# Fitting a minibinder to a DUF1289 protein

How does a binder grip a surface where greasy and charged side chains lie side by side? Covering hydrocarbon is usually rewarding, but stripping water from a charge has a price. That was the problem posed by this largely helical site on a DUF1289 domain-containing protein from Gammaproteobacteria.

Target sequence: MKPNATTAMEQLIEEVRFTIPFELPVSDLCSGICNGCSKKLIDFLDIEIGDWEQRLQQGEKPGLGDIEKLAKTSRKIYRVLQKNKLV

Starting minibinder, 84 residues: MSEELIKRLGELAKNGAPYEEQLSVAKELVETIEFSENQKKKAEEALKELEELIEKGEKTDEATDIIEYLYGAAQLSIFLNENN

In silico complex, binder last:
């Protein structure tokens, strides 16, 4: 393991993918106004993570702001999913 | 608490503060944050390597890499702790 920002971001992404239920069926997500917001948030996070996975694979080095943003966004989204009883 | 320390480390790193100051904040962060056993071991190994680089006067890309790793590890650990 090389201790650098890329390793840190890869580990964060791995854990977010383990923690956030990206594979919930639409029927579970589209049962009300709050559940509609949850799908939008999950889809946003899925796109963001996919973008970073591609950028990391291409050798792009993340900055500290990128790590902070992903971590905080993931925590905020998790809290919403928790409130909506999806996690 | 630990969020304040993370913010301070990020600011020190962005501003290019002396690595001794960054190390001091990073040590307190590792002592304060609840890491898993595996993450704690990795963080302590990184701190030891950073101390050695600073003592040798090697304050180049390697020291910066370690600080950035420790920052990210701290953010990850807070994410994990809030989601339990």
């Amino acid at each position: 393991m090389k201790p650098n920002a890329t390793t840190a971001m890869e580990q964060l992404i791995e854990e977010v993918r383990f923690t956030i239920p990206f594979e919930l069926p639409v029927s579970d997500l589209c049962s009300g106004i709050c559940n509609g917001c949850s799908k939008k948030l999950i889809d946003f996070l899925d796109i963001e993570i996919g973008d970073w996975e591609q950028r990391l694979q291409q050798g792009e080095k993340p900055g500290l702001g990128d790590i902070e943003k992903l971590a905080k966004t993931s925590r905020k989204i998790y809290r919403v999913l928790q409130k909506n009883k999806l996690v | 608490m630990s969020e304040e320390l993370i913010k301070r480390l990020g600011e020190l790193a962005k501003n290019g503060a002396p690595y001794e100051e960054q190390l001091s904040v990073a040590k307190e962060l590792v002592e304060t944050i609840e890491f898993s056993e595996n993450q704690k071991k990795k963080a302590e190994e990184a701190l030891k390597e950073l101390e050695e680089l600073i003592e040798k006067g090697e304050k180049t890309d390697e020291a910066t890499d370690i600080i950035e790793y420790l920052y990210g590890a701290a953010q990850l650990s807070i994410f994990l702790n809030e989601n339990n």

The binder met the target mainly through its fourth helix. The early turns lay against the target's N-terminal residues and K61, the middle crossed target L12, L64 and I67, and the far end reached target R75, Y78 and R79. Each design was made from the running best, initially this starting sequence. All structures here were modeled, so every effect on binding is a prediction, not a measurement.

## 1. L76F and L80I

We begin with two leucines on binder helix 4, changed by L76F and L80I. L76 rested against target Q11, L12 and E15, and L80 against E15. Predicted affinity decreased sharply. The model found no reliable placement for the binder. A phenyl ring may have crowded position 76, or branching near the backbone may have disturbed position 80, but the effects could not be separated.

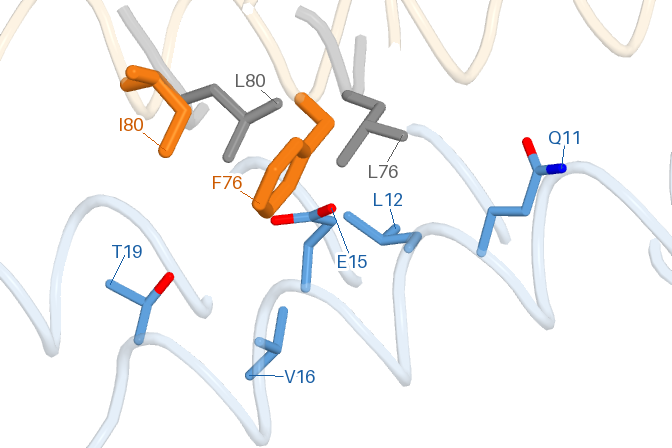
L76F and L80I near target Q11, L12 and E15, with old side chains in gray, new ones in orange and target residues in blue. Dashes in these pictures mark polar contacts in a single prediction; some don't hold up in repeat predictions, and the text doesn't count them.

## 2. D65M

Early in helix 4, binder D65 touched target N4 and formed a salt bridge with target K61. The change D65M was computed to be strongly unfavorable, and the binding arrangement became uncertain. Methionine cannot pair with a lysine's charge, so losing the salt bridge was a plausible cause.

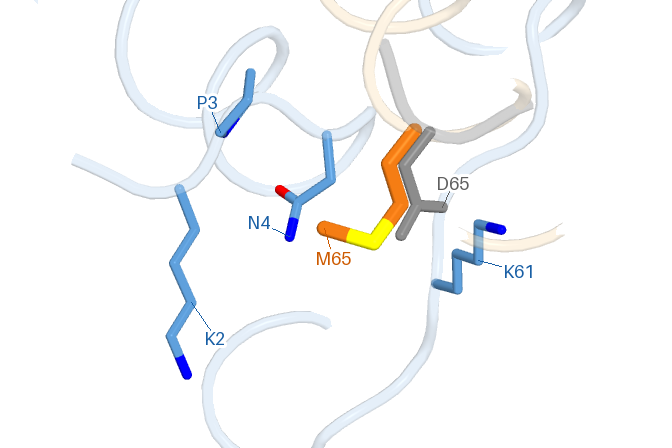
D65M, superimposed on the earlier design's pose, near target N4 and K61.

## 3. F79E and N83R

At the far end of that helix, F79E and N83R introduced charges. Binder F79 nestled among target E15, V16, T19, S74 and R75, while N83 touched target Y78 and made a backbone hydrogen bond to it. By the model, this design was far less likely to bind. No trustworthy complex emerged. Putting a carboxylate in the ring's place beside target E15 looked costly, although the arginine may have contributed.

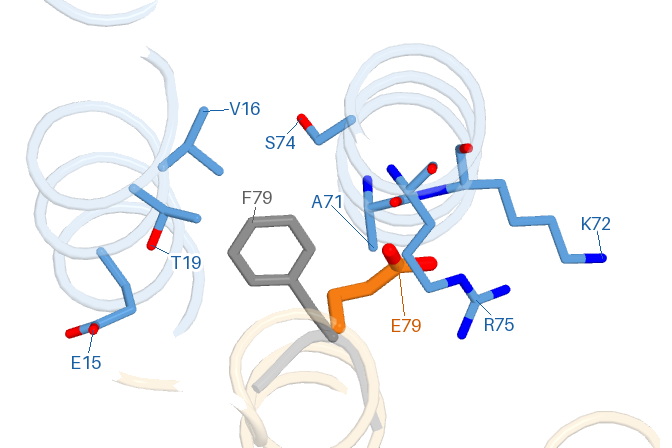
F79E, overlaid on the earlier design's pose, among target E15, V16, T19 and R75.

## 4. Y69F and I78F

Next came Y69F and I78F, both on helix 4. Binder Y69 lay across target M1, P3, N4 and T7, and I78 leaned on target R75. Predicted affinity decreased. F69 gave up target M1 and picked up A8, while F78 only grazed R75. Either lost contact could have mattered, and the starting sequence remained the running best.

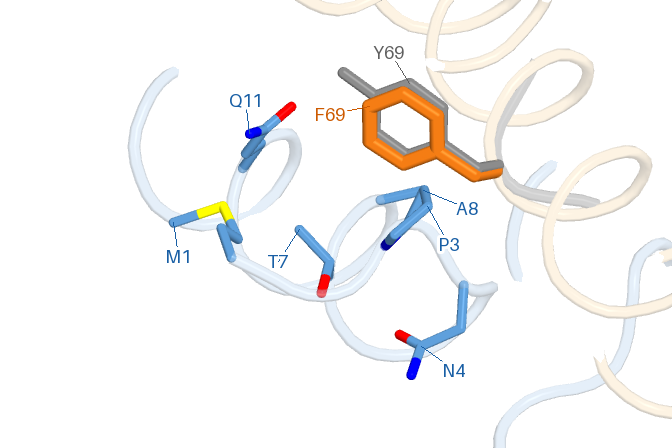
Y69F beside target M1, P3, N4, T7 and A8.

## 5. N83K

The change N83K replaced the binder asparagine that met target Y78 at the tip of helix 4. It was computed to be favorable, and this design became the running best. K83 stayed against Y78 without the backbone hydrogen bond, formed a salt bridge with target E15, and both touched and hydrogen-bonded to target T19. Lysine's long, flexible chain probably brought its charge to partners beyond asparagine's reach.

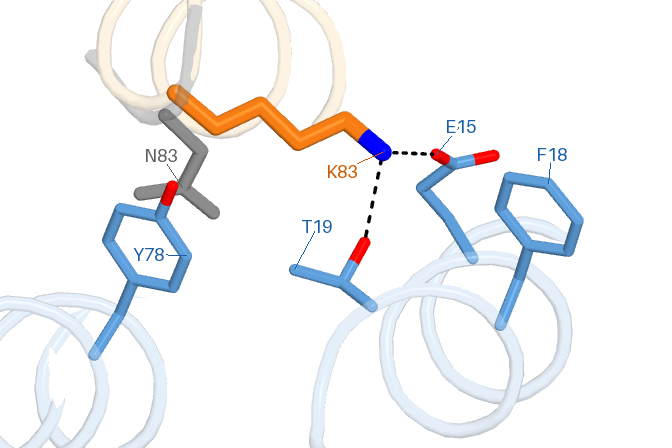
N83K with target E15, F18, T19 and Y78.

## 6. A46L and Y71W

Here A46L and Y71W enlarged two binder residues. A46, on helix 3, had no consistent target contact, whereas Y71, on helix 4, sat against target L64, I67 and E68. The model made binding much less likely and could not settle on a complex. Tryptophan may have been too bulky for the interface, or leucine may have strained the binder's own fold.

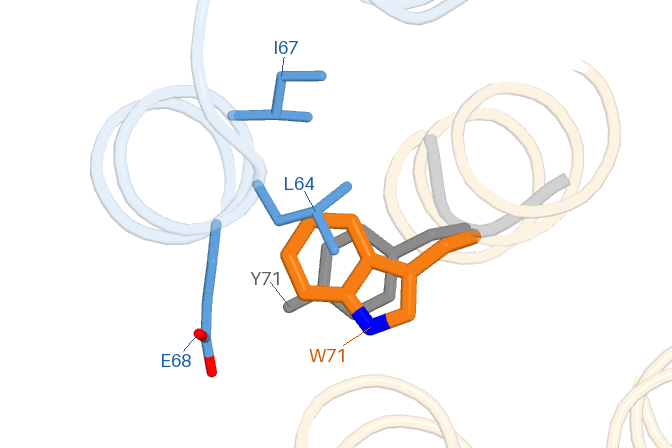
Y71W facing target L64, I67 and E68.

## 7. I78L

What about simply moving a methyl group? I78L did that to the binder residue resting on target R75. Predicted affinity increased, and the change joined N83K in the running best. L78 still lay against R75, and binder E82 gained contact with target Y78. Leucine generally suits a helix better than isoleucine does, which may have helped seat this end of the binder.

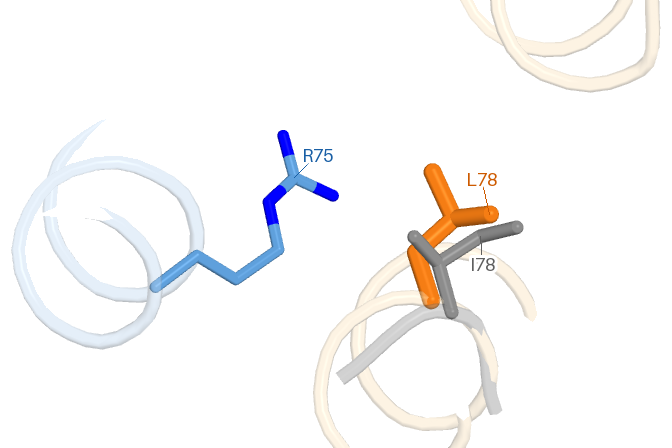
I78L beside target R75.

## 8. L78F

Staying at that position, L78F replaced the leucine against target R75 with an aromatic residue. This change was computed to be unfavorable. The ring still reached R75, but binder E82 lost its contact with target Y78. A larger, flatter side chain may have nudged the end of the helix out of place.

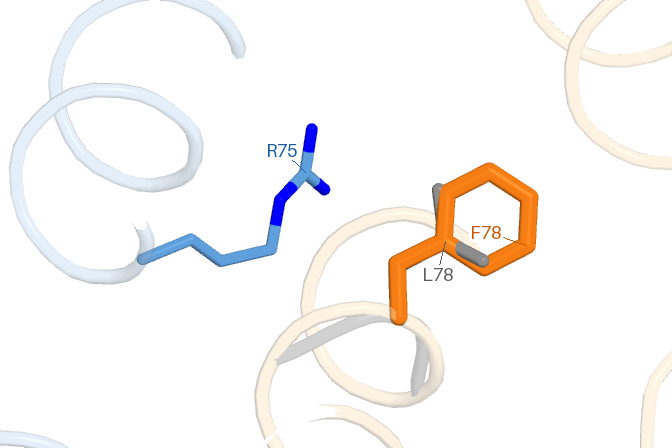
L78F next to target R75.

## 9. K42L

Over on helix 3, binder K42 touched target M1, and K42L removed its charge. Predicted affinity was essentially unchanged, so the running best kept its lysine. Leucine touched M1 as well, suggesting that this contact did not require a positive charge.

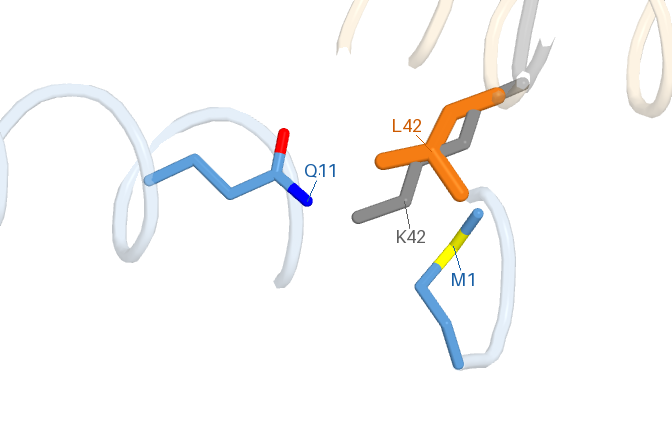
K42L near target M1 and Q11.

## 10. I66G

Binder I66, early in helix 4, covered target P3, and I66G took its side chain away. The design was less likely to bind, by the model. Glycine hardly reached P3, and binder K42 and Y69 both lost target M1. The isoleucine probably helped hold the target's N-terminal loop in place, and glycine may also have loosened the binder helix.

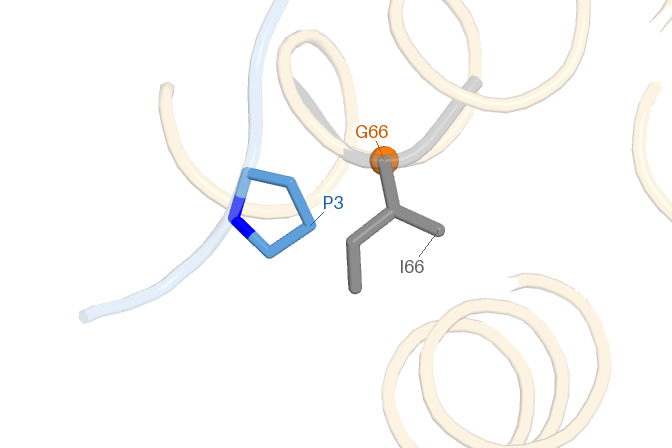
I66G opposite target P3.

## 11. L78Y

With L78Y, the binder leucine lying on target R75 became tyrosine. A large decrease in predicted affinity followed. The tyrosine kept contact with R75, binder E82 shifted from target Y78 to R75, and binder K83 gained a backbone hydrogen bond to target Y78. As with phenylalanine, ring bulk may have displaced the helix end, but these contacts did not explain the size of the penalty.

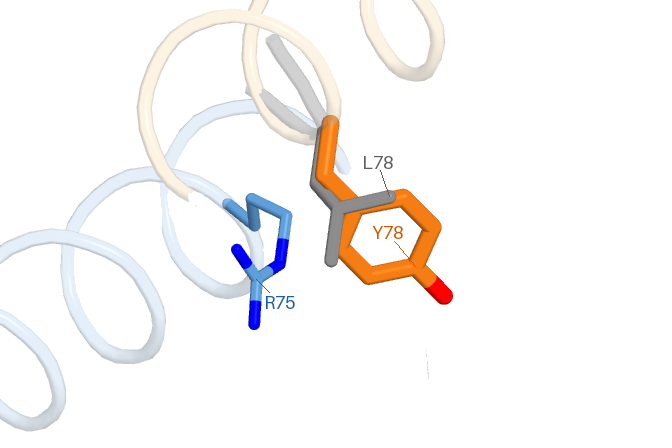
L78Y alongside target R75.

## 12. A73Q

In the middle of helix 4, binder A73 only brushed target A8. Lengthening it through A73Q was computed to be unfavorable. Q73 made a hydrogen bond to target Q11, and binder Y71 gained contact with target I67, but binder E68 lost its salt bridge to target K61. Notice the trade: a new hydrogen bond, which must compete with water, may not have repaid the lost ion pair.

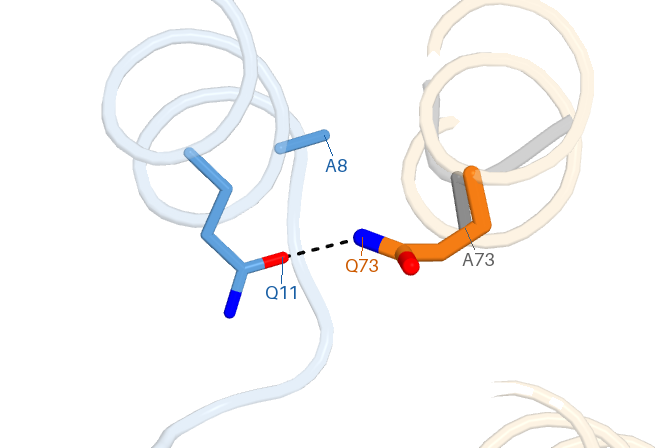
A73Q with target A8 and Q11.

## 13. K14E and E82L

This design combined K14E on helix 1 with E82L on helix 4. Binder K14 had no lasting target contact, while E82 touched target Y78 and formed a salt bridge with target R79. By the model, binding became more likely, and both changes entered the running best.

L82 lay against target R75, Y78 and R79, and E14 skimmed target L64 and G65. Binder Y71 also picked up target I67, and F79 reached target Y78. Leucine against a ring and the hydrocarbon stems of arginines may have outweighed the salt bridge, though the charge reversal at position 14 could have shared the credit.

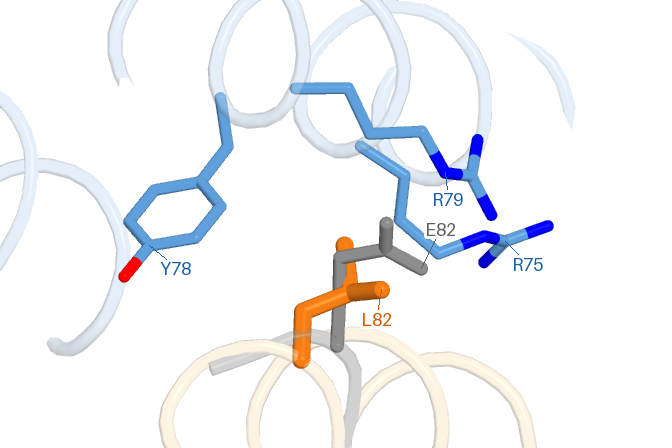
E82L among target R75, Y78 and R79.

## 14. Y71F and G72W

Two neighbors on helix 4 changed together in Y71F and G72W. Binder Y71 contacted target L64, I67 and E68, and G72 lay just within reach of target A8 and I67. The pair was computed to be highly unfavorable, leaving no dependable structure to inspect. Glycine lets helices approach closely, so tryptophan may have wedged them apart, but this design alone could not assign blame.

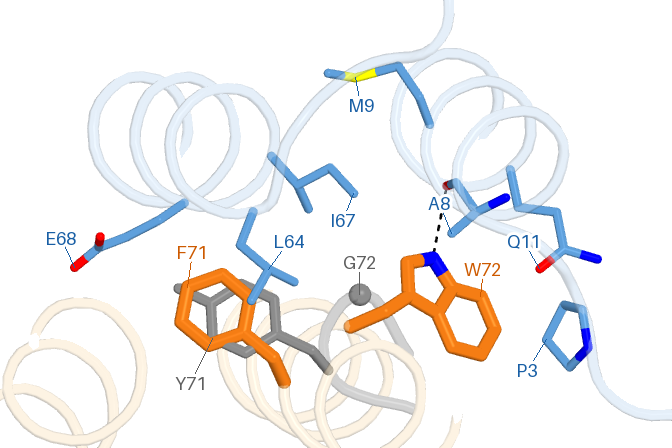
G72W and Y71F near target A8, L64, I67 and E68.

## 15. D65N

We return to binder D65, which touched target N4 and paired with target K61. D65N kept roughly its shape while removing the charge. Predicted affinity decreased. N65 retained N4 and hydrogen-bonded to K61, while binder K42 lost target M1 and F79 lost target Y78. Together with the methionine result, this suggested that the position favored a negative charge, with a neutral hydrogen bond only a partial substitute.

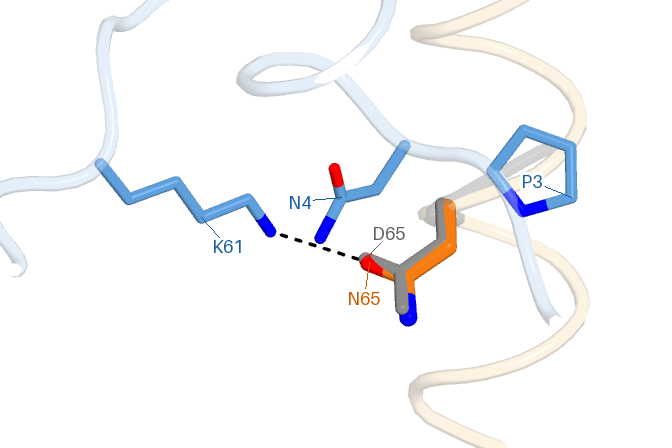
D65N beside target P3, N4 and K61.

## 16. I66T and F79I

The changes I66T and F79I shrank residues toward opposite ends of helix 4. Binder I66 rested on target P3, and F79 spanned target E15, V16, T19, S74, R75 and Y78. The model judged this design less likely to bind.

T66 scarcely met P3, I79 kept only R75, and binder K42 lost target M1. New salt bridges from binder E49 and E62 to target K2 apparently did not compensate. Lost nonpolar contact was the likely cost, though neither change was tested alone.

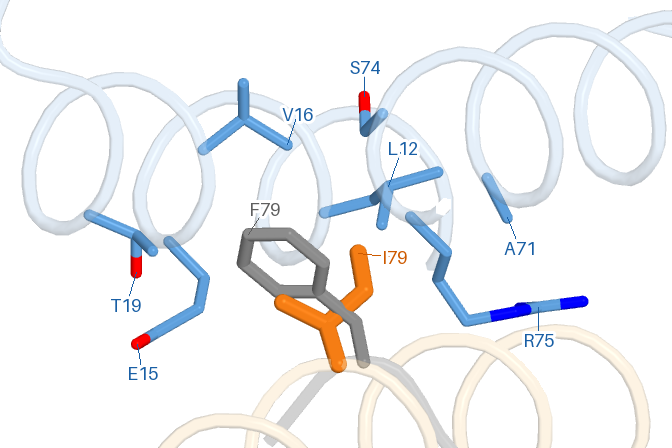
F79I among target E15, V16, T19, S74 and R75.

## 17. Y71F

On its own, Y71F removed the hydroxyl from the binder ring lying against target L64, I67 and E68. Predicted affinity held about level, and the running best retained tyrosine. F71 kept the same partners, and binder Q75 gained contact with target E68. The hydroxyl therefore seemed dispensable, which pointed to G72W as the likely problem in design 14.

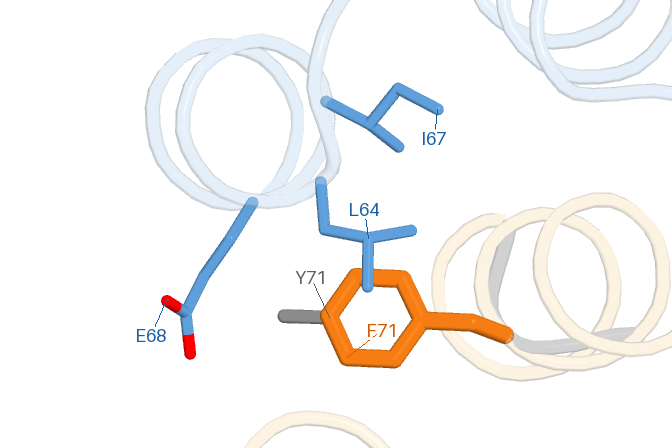
Y71F against target L64, I67 and E68.

## 18. A13N and L78H

Two nonpolar binder residues became polar through A13N and L78H. A13, on helix 1, made glancing contact with target L64, and L78 rested on target R75. Together the changes were computed to be strongly unfavorable.

N13 settled against L64, but H78 had no stable target contact. Binder K42, Y71 and F79 lost target M1, E68 and Y78, respectively, while binder E49 and E62 formed salt bridges with target K2. The result fit the poor showing of other rings at position 78, although asparagine beside a leucine may also have been costly.

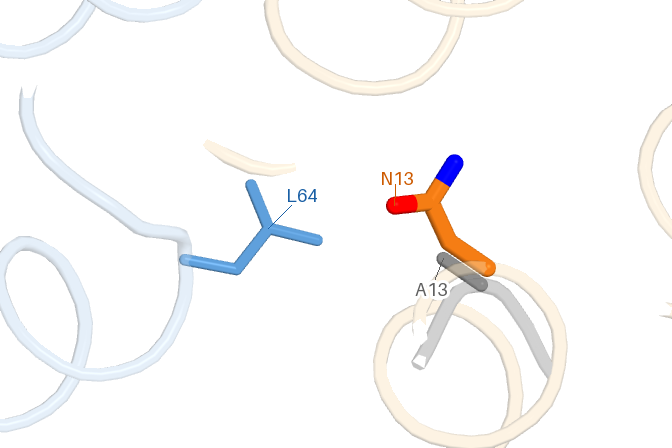
A13N next to target L64.

## 19. K42R and L80K

This design paired K42R on helix 3 with L80K on helix 4. Binder K42 touched target M1, and L80 touched target E15. Predicted affinity increased, making this the running best.

R42 and K80 kept those same partners, while binder F79 lost target Y78 and L82 lost target R79, so the contacts did not explain the gain. Lysine near the acidic E15 may have added attraction, but no salt bridge appeared between them, and neither change was isolated.

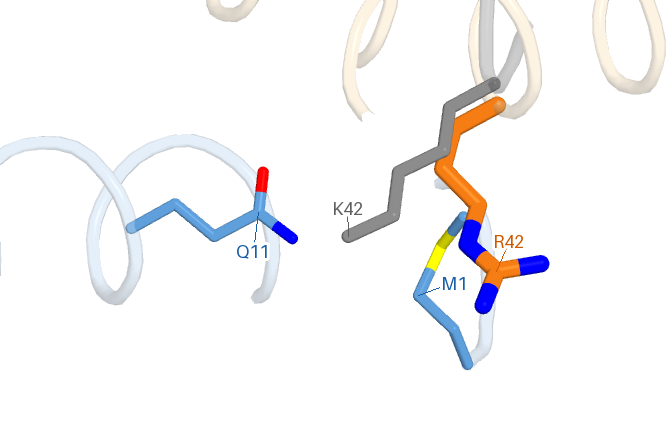
K42R near target M1 and Q11.

## What the predictions favored

Design 19 was the best overall, carrying K14E, K42R, I78L, L80K, E82L and N83K. By the model, it was far more likely to bind than the starting design, and its interface was predicted with confidence.

Final sequence: MSEELIKRLGELAENGAPYEEQLSVAKELVETIEFSENQKKRAEEALKELEELIEKGEKTDEATDIIEYLYGAAQLSLFKNLKN

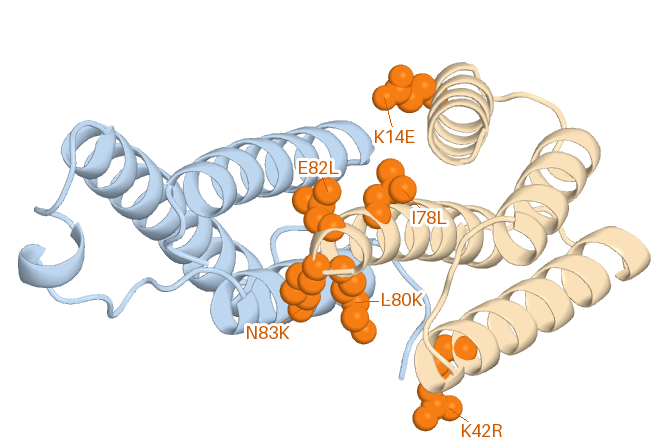
The whole final complex, with the target in pale blue, the binder in pale orange and side chains that differ from the start as orange spheres.

So what did this target want? The predictions favored an interface carried by binder helix 4. In its early turns, acidic D65 and E68 paired with target K61, while I66 and Y69 covered the target's N-terminal segment. In the middle, binder position 71 accepted tyrosine or phenylalanine, and small residues appeared to suit 72 and 73. Binder Q75 hydrogen-bonded to target R75, while L76 and the broad ring of F79 supplied nonpolar contact.

At the far end, the predictions favored leucine at binder position 78, against target R75, and lysine at 83, reaching target E15 and T19. Binder L82 with E14, and K80 with R42, were supported only as pairs.

The predictions argued against neutralizing binder D65, stripping the side chain from 66, or placing glutamine at 73 or an aromatic ring at 78. More tentatively, because the changes came in pairs, they also disfavored tryptophan at 71 or 72, phenylalanine at 76, and giving up the ring at 79.